The binder covered a surface of the bacterial addiction module toxin RelE made up of one side of a helix, adjoining strands and the loops around them.

Target sequence: MYSVLYTREAKESIGRLSLKKKRQIKAAVERIACNPAIGKYLTGDLKGLLSYRSGDYRIIYRIYHKEITVIIVTVAHRKDVYK

Starting binder sequence: MSEAERRRKRRLLKGTAAQIYAALERNRQLVRAGDRASDRELEDSLARITALFDRWDEIEALQ

The predicted pose of the binder on its target:
Amino acid sequence: MYSVLYTREAKESIGRLSLKKKRQIKAAVERIACNPAIGKYLTGDLKGLLSYRSGDYRIIYRIYHKEITVIIVTVAHRKDVYK
Amino acid sequence: MSEAERRRKRRLLKGTAAQIYAALERNRQLVRAGDRASDRELEDSLARITALFDRWDEIEALQ
């Protein structure tokens, strides 16, 4: 199981979500920590980033294999999520 | 797909990647601004990042 770190940007985005949505994101992050390869490896100029979709959210992250660490770069979502 | 279509796809992906990195940096600047950034600005920033990754996926799927 990989360790998980969050950028300030990711913490801010998650912090705005309802408790139910925070639990959804936490469950997705736990799946990533258990198997970081479940996300889509991005190519070209985005090489080094992975994208994992959970409902209306994208979790953008990096894997540091030597450090056995995942860094959650941001959690992106549509505007209508706040309605 | 033709070679011309492949070149166009690569250009579109490169342009979209540049927009993604700019959007991520803009989001970082808004977060660092703290209370000076409105909730609407932060929400719009995240929505734009999502839309750009959706566009990346759409372009990447072109045959």

On the target, this surface ran from the helix bearing R8 and R16, across the strands holding R58, I60 and A76, to loop residues such as K40, L46 and K79. The starting binder, a 63-residue minibinder with two helices, had no reliable placement on RelE. All structures and outcomes here came from a predictive model rather than measurement, and real binding may differ. Edits always refer to binder residues.

## Trial 1

V31H+L46N+W56I was predicted to bind more weakly than the starting design. The edits made a hydrophobic position on each helix polar and replaced a tryptophan on the second with a smaller side chain. Neither design had a dependable pose, so contacts could not explain the difference.

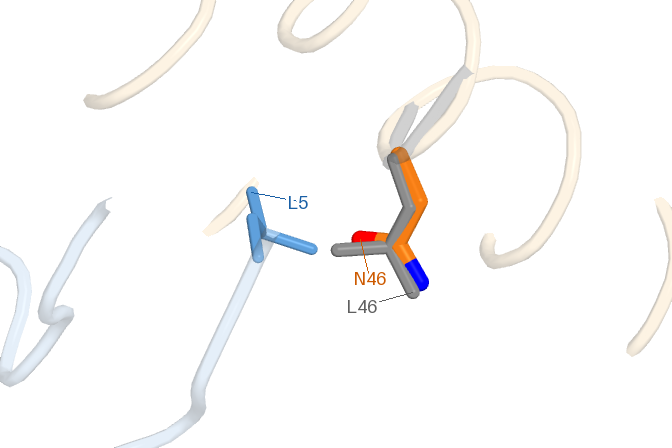
L46N near target L5, with the old binder laid onto the new pose, the old side chain in gray, the new one in orange and target residues in blue. Dashes in these pictures mark polar contacts in a single prediction; the discussion ignores those that don't recur across predictions.

## Trial 2

L24Q+V31A+E43D came out behind the start in the prediction. The first helix lost nonpolar bulk at two positions, and an acid on the second was shortened. The binding mode remained undefined.

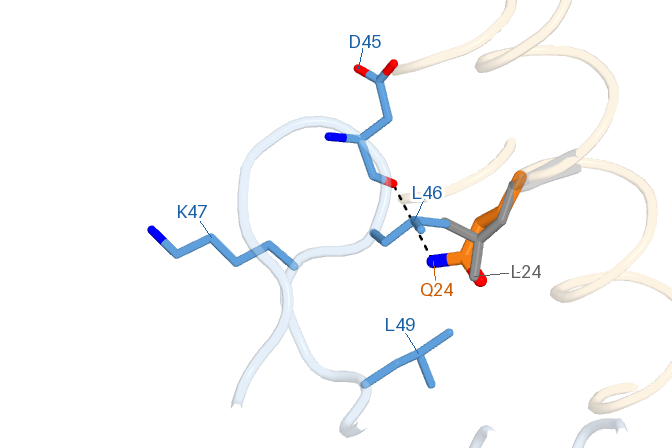
L24Q with target D45, L46, K47 and L49, the old binder laid onto the new pose.

## Trial 3

I20Q+D54R was predicted to impair binding. It made a hydrophobic residue of the first helix polar and reversed a charge on the second. Added positive charge might suit this arginine-rich target poorly, but there was no trustworthy pose to support that inference.

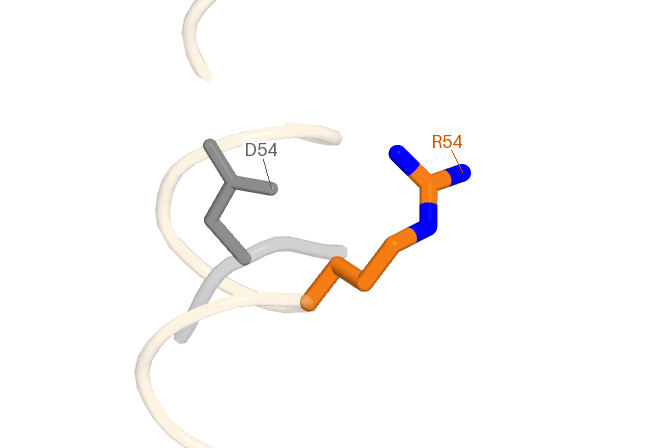
D54R, with the old binder laid onto the new pose and no target residue close enough to draw.

## Trial 4

Y21W+L46S+E60K gave a poorer predicted binder than the start. An aromatic ring grew on the first helix, while the second traded a leucine for a small polar residue and an acid for a base. The model still could not place the binder with confidence.

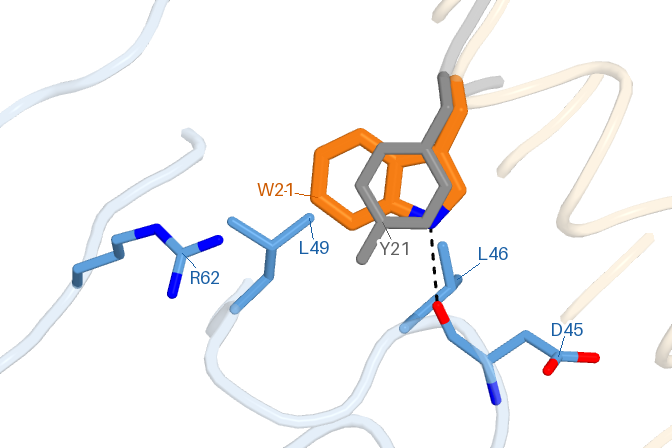
Y21W with target D45, L46, L49 and R62.

## Trial 5

With L24Y+D44N, the binder was predicted to bind more weakly. A phenol ring replaced a leucine on the first helix, and the second lost a negative charge. No reliable contacts were available to interpret.

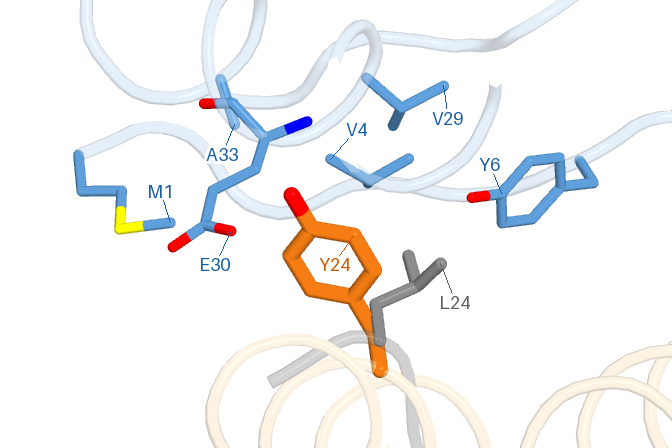
L24Y with target V4, Y6, V29 and E30, the old binder laid onto the new pose.

## Trial 6

F53W+D54G+E60G fell behind the start in the prediction. All three edits lay on the second helix, enlarging an aromatic residue and turning two acids into glycines. Glycine tends to destabilize helices, which may have contributed, although the pose stayed uncertain.

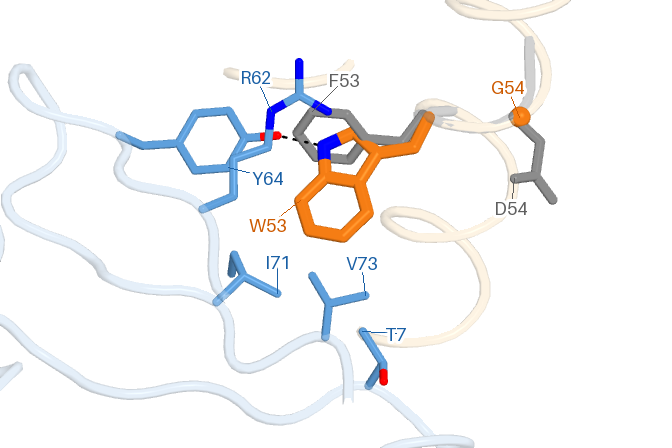
F53W and D54G with target T7, R62, Y64, I71 and V73, the old binder laid onto the new pose.

## Trial 7

R28K+F53E was predicted to impair binding. The edit on the first helix kept its positive charge, whereas that on the second exchanged a hydrophobic ring for an acid. Without a settled pose, the loss could not be traced to either.

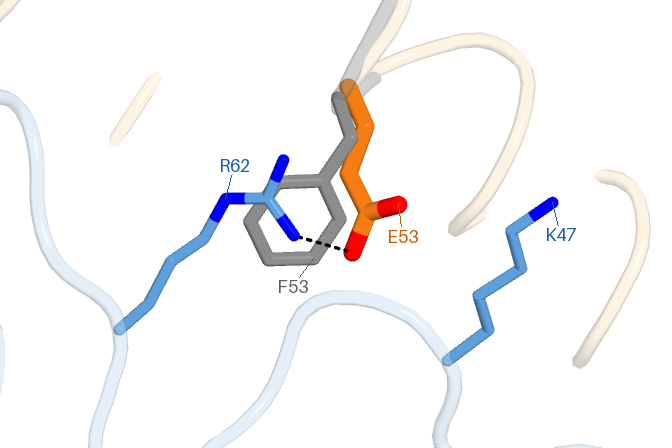
F53E with target K47 and R62, the old binder laid onto the new pose.

## Trial 8

N27L+V31K+L42I made a poorer predicted binder. Hydrophobic character moved from position 31 to 27 on the first helix, and the second gained a beta-branched residue, which helices generally favor less than leucine. No defined interface emerged.

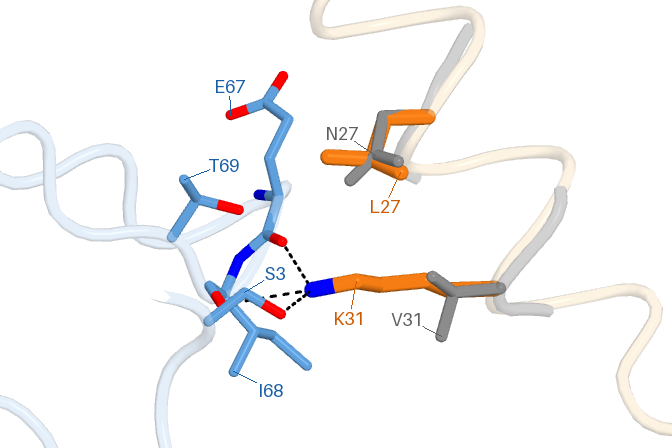
V31K and N27L with target S3, E67, I68 and T69, the old binder laid onto the new pose.

## Trial 9

For A17L+I20L+D57Y, the prediction was weaker binding than the start. The first helix gained nonpolar bulk, and an aromatic residue replaced an acid on the second. The extra hydrophobic surface did not yield a credible placement.

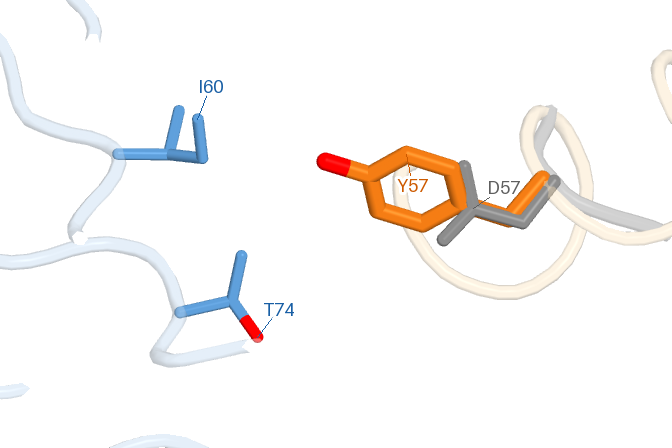
D57Y with target I60 and T74, the old binder laid onto the new pose.

## Trial 10

K14Y+I20F+E43F came out behind in the prediction. It added aromatic rings to both helices at the cost of a lysine, an isoleucine and a glutamate. The docking was again too uncertain to suggest a cause.

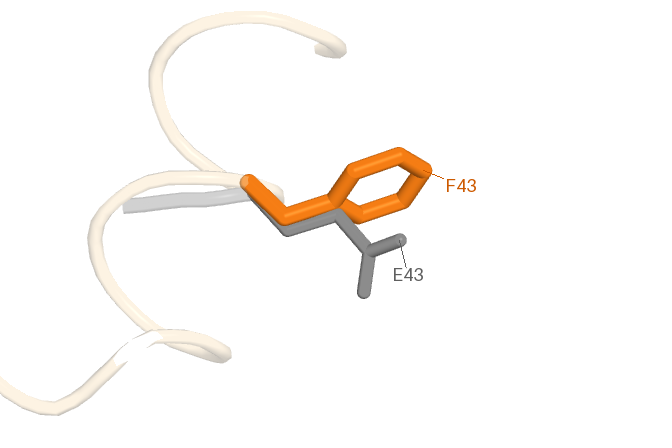
E43F, with the old binder laid onto the new pose and no target residue close enough to draw.

## Trial 11

A17I+W56Y was predicted to bind more weakly. A small residue on the first helix grew, and an aromatic residue on the second shrank and gained a hydroxyl. The pose remained unresolved, and the start was still the best design so far.

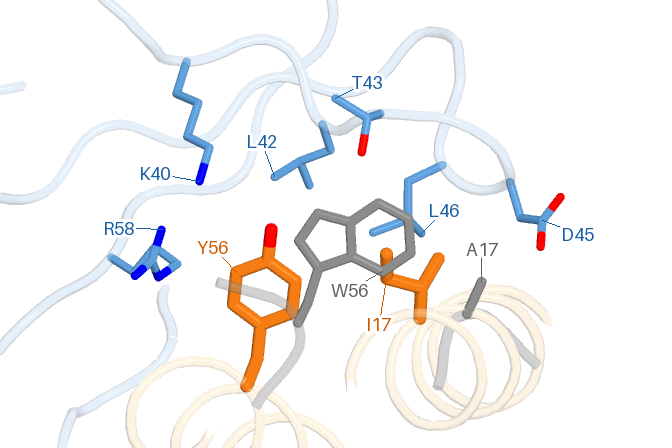
W56Y and A17I with target K40, L42, T43, D45, L46 and R58.

## Trial 12

E43S+T50F+A51R was predicted to bind far more tightly than the start and became the best design so far. The binder now had a defined pose, with all three edits on its second helix. Binder F50 nestled against target D56, Y57, R58, A76, H77 and R78, binder S43 lay against target Y82, and binder R51 made no lasting contact.

F50 was the likeliest source of the gain, since a phenyl ring can cover backbone and the nonpolar parts of charged side chains that a threonine could hardly reach. The small serine may also have fitted beside target Y82 better than glutamate. No edit was tested alone, so the credit belonged to the set.

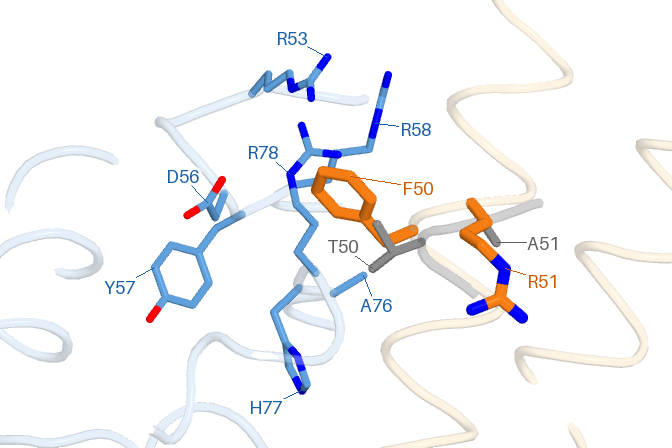
T50F and A51R with target R53, D56, Y57, R58, A76, H77 and R78.

## Trial 13

A47M+F53Y came out far behind the trial 12 design in the prediction. Before these edits, binder A47 had rested against target K79, and binder F53 against target L42, R58 and I60. Afterward, the defined pose was gone. Methionine may have been too large for the space beside the lysine, or the tyrosine hydroxyl may have been poorly accommodated in a largely nonpolar patch.

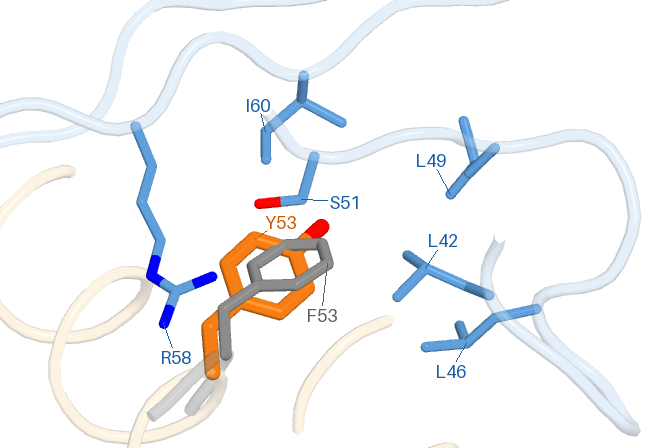
F53Y with target L42, L46, L49, R58 and I60, the variant laid onto the earlier design's pose.

## Trial 14

L24F+E60D was predicted to impair binding severely. Binder L24 had only grazed target L49 and T74, while binder E60 had formed a salt bridge with target K40 and a hydrogen bond to target T43. The variant could no longer be placed reliably. Aspartate kept the charge but may have been too short to reach these partners, and the larger ring at position 24 may have crowded the interface.

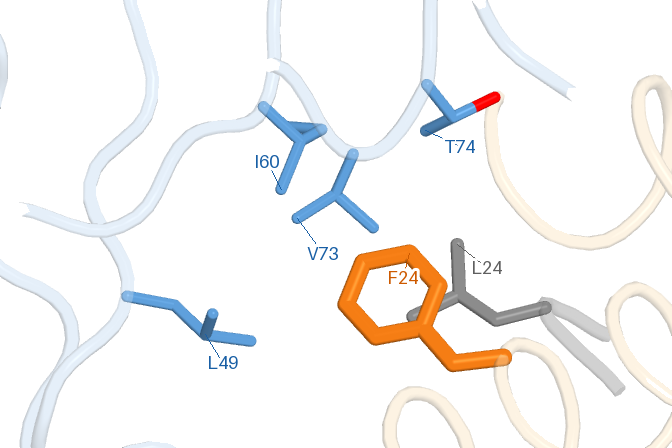
L24F with target L49, I60, V73 and T74.

## Trial 15

L24F+D39Y+F50A was a much poorer predicted binder than the best design so far. Binder D39 had engaged target R16 through a salt bridge, a backbone hydrogen bond and packing. Binder F50 had covered the patch around target Y57, R58 and H77, and binder L24 had made only marginal contact.

The variant had no dependable pose. Removing both the acid and the anchoring ring plausibly accounted for this, but L24F had also been part of the weaker trial 14 variant, and the three effects could not be separated.

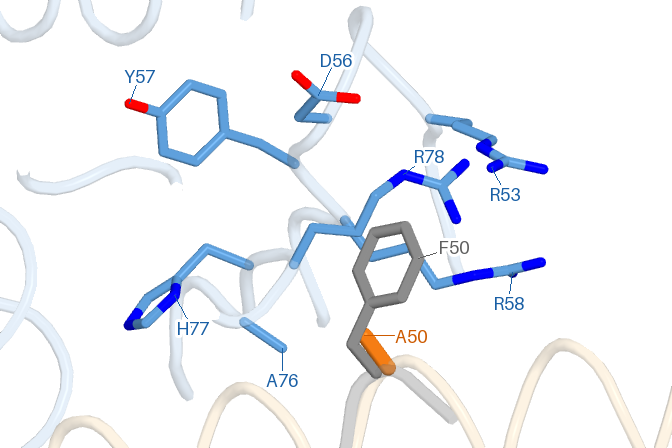
F50A with target R53, D56, Y57, R58, A76, H77 and R78, the variant laid onto the earlier design's pose.

## Trial 16

R10E+D44E was predicted to improve binding over the trial 12 design, and both edits were carried forward. Binder position 10, on the first helix, had no persistent target contact before or after. On the second helix, D44 had brushed target K79, whereas E44 made no stable contact.

Direct contacts therefore did not explain the gain. R10E made the binder more negative, which may have suited the basic target surface, and glutamate generally favors a helix more than aspartate does.

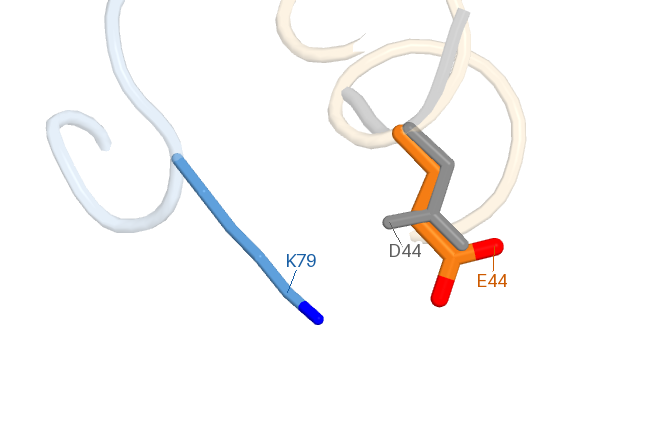
D44E with target K79.

## Trial 17

With W56H+E60Q, the binder was predicted to bind far more weakly than the trial 16 design. Binder W56 had lain against target T43 and L46, next to the links from binder E60 to target K40 and T43. The edits left the pose undefined. Histidine offered less hydrophobic surface than tryptophan, and glutamine could hydrogen-bond but not form a salt bridge, so either may have loosened the hold on this loop.

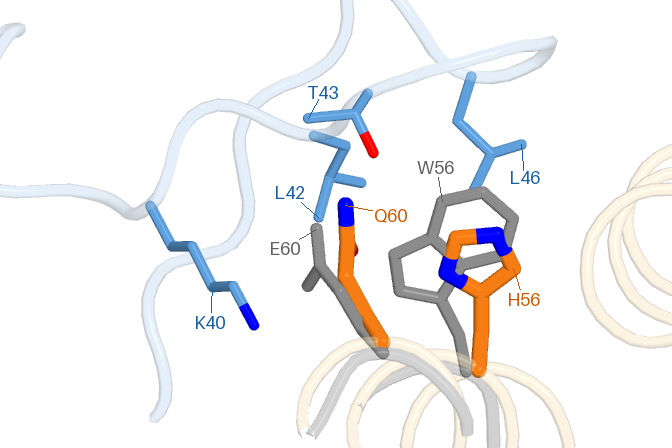
W56H and E60Q with target K40, L42, T43 and L46, the variant laid onto the earlier design's pose.

## Trial 18

Y21V+E60T finished far behind the best design so far in the prediction. Binder Y21 had packed against target D45 and L46 and hydrogen-bonded to the D45 backbone, while binder E60 had engaged target K40 and T43. No reliable pose remained. Valine lacked the ring and hydroxyl, and threonine lacked the charge and reach. Every variant that replaced E60 fared worse in the predictions, but each carried other edits too.

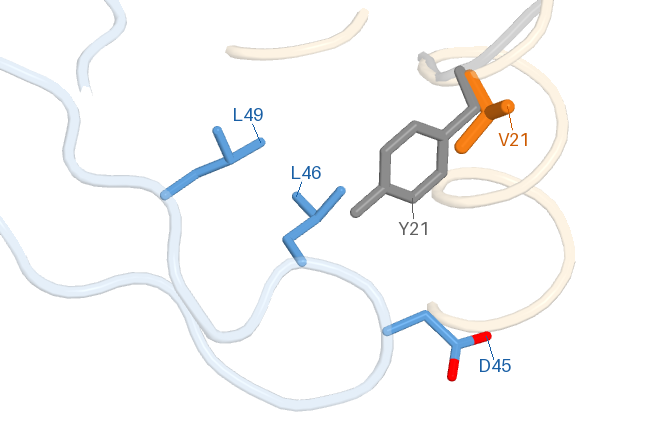
Y21V with target D45, L46 and L49, the variant laid onto the earlier design's pose.

## The final design and the target's preferences

The best design overall came from trial 16 and carried R10E+E43S+D44E+T50F+A51R. It had a confidently modelled interface and was predicted to bind far more tightly than the start.

Final binder sequence: MSEAERRRKERLLKGTAAQIYAALERNRQLVRAGDRASDRELSESLARIFRLFDRWDEIEALQ

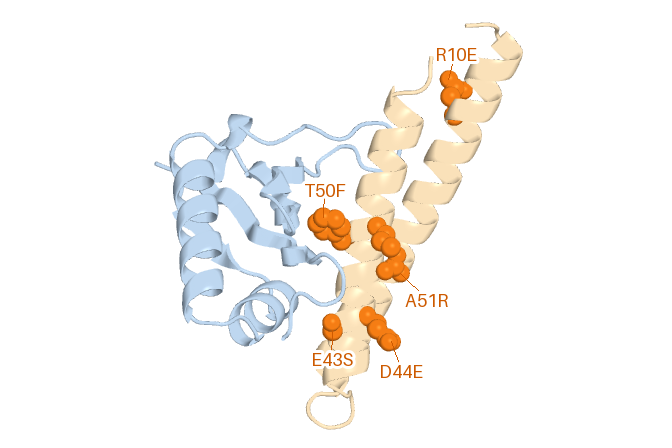
The whole final complex, with the target in pale blue, the binder in pale orange and side chains that differ from the start as orange spheres.

The predictions favored an aromatic center on the binder's second helix: F50 against the target patch around Y57, R58 and H77, F53 against target L42, R58 and I60, and W56 against target T43 and L46. From the first helix, binder A17, I20 and Y21 also covered target L46, with the tyrosine adding a hydrogen bond to the target D45 backbone. Small side chains at binder positions 43 and 47 fitted beside target Y82 and K79.

Around this center, the predictions favored complementary charges. Binder D39 paired with target R16, binder D54 with target R53 and R58, binder D57 with target K40 and R58, and binder E60 with target K40. Binder K14 supplied the opposite charge for target D45, while binder R32 remained close to the like-charged target R8.

The predictions argued against shrinking the aromatic residues or making them more polar, shortening or neutralizing the paired acids, and adding bulk at binder positions 24 and 47. Because edits always came in groups, the overall pattern of aromatic packing bordered by acids was better supported than any single substitution.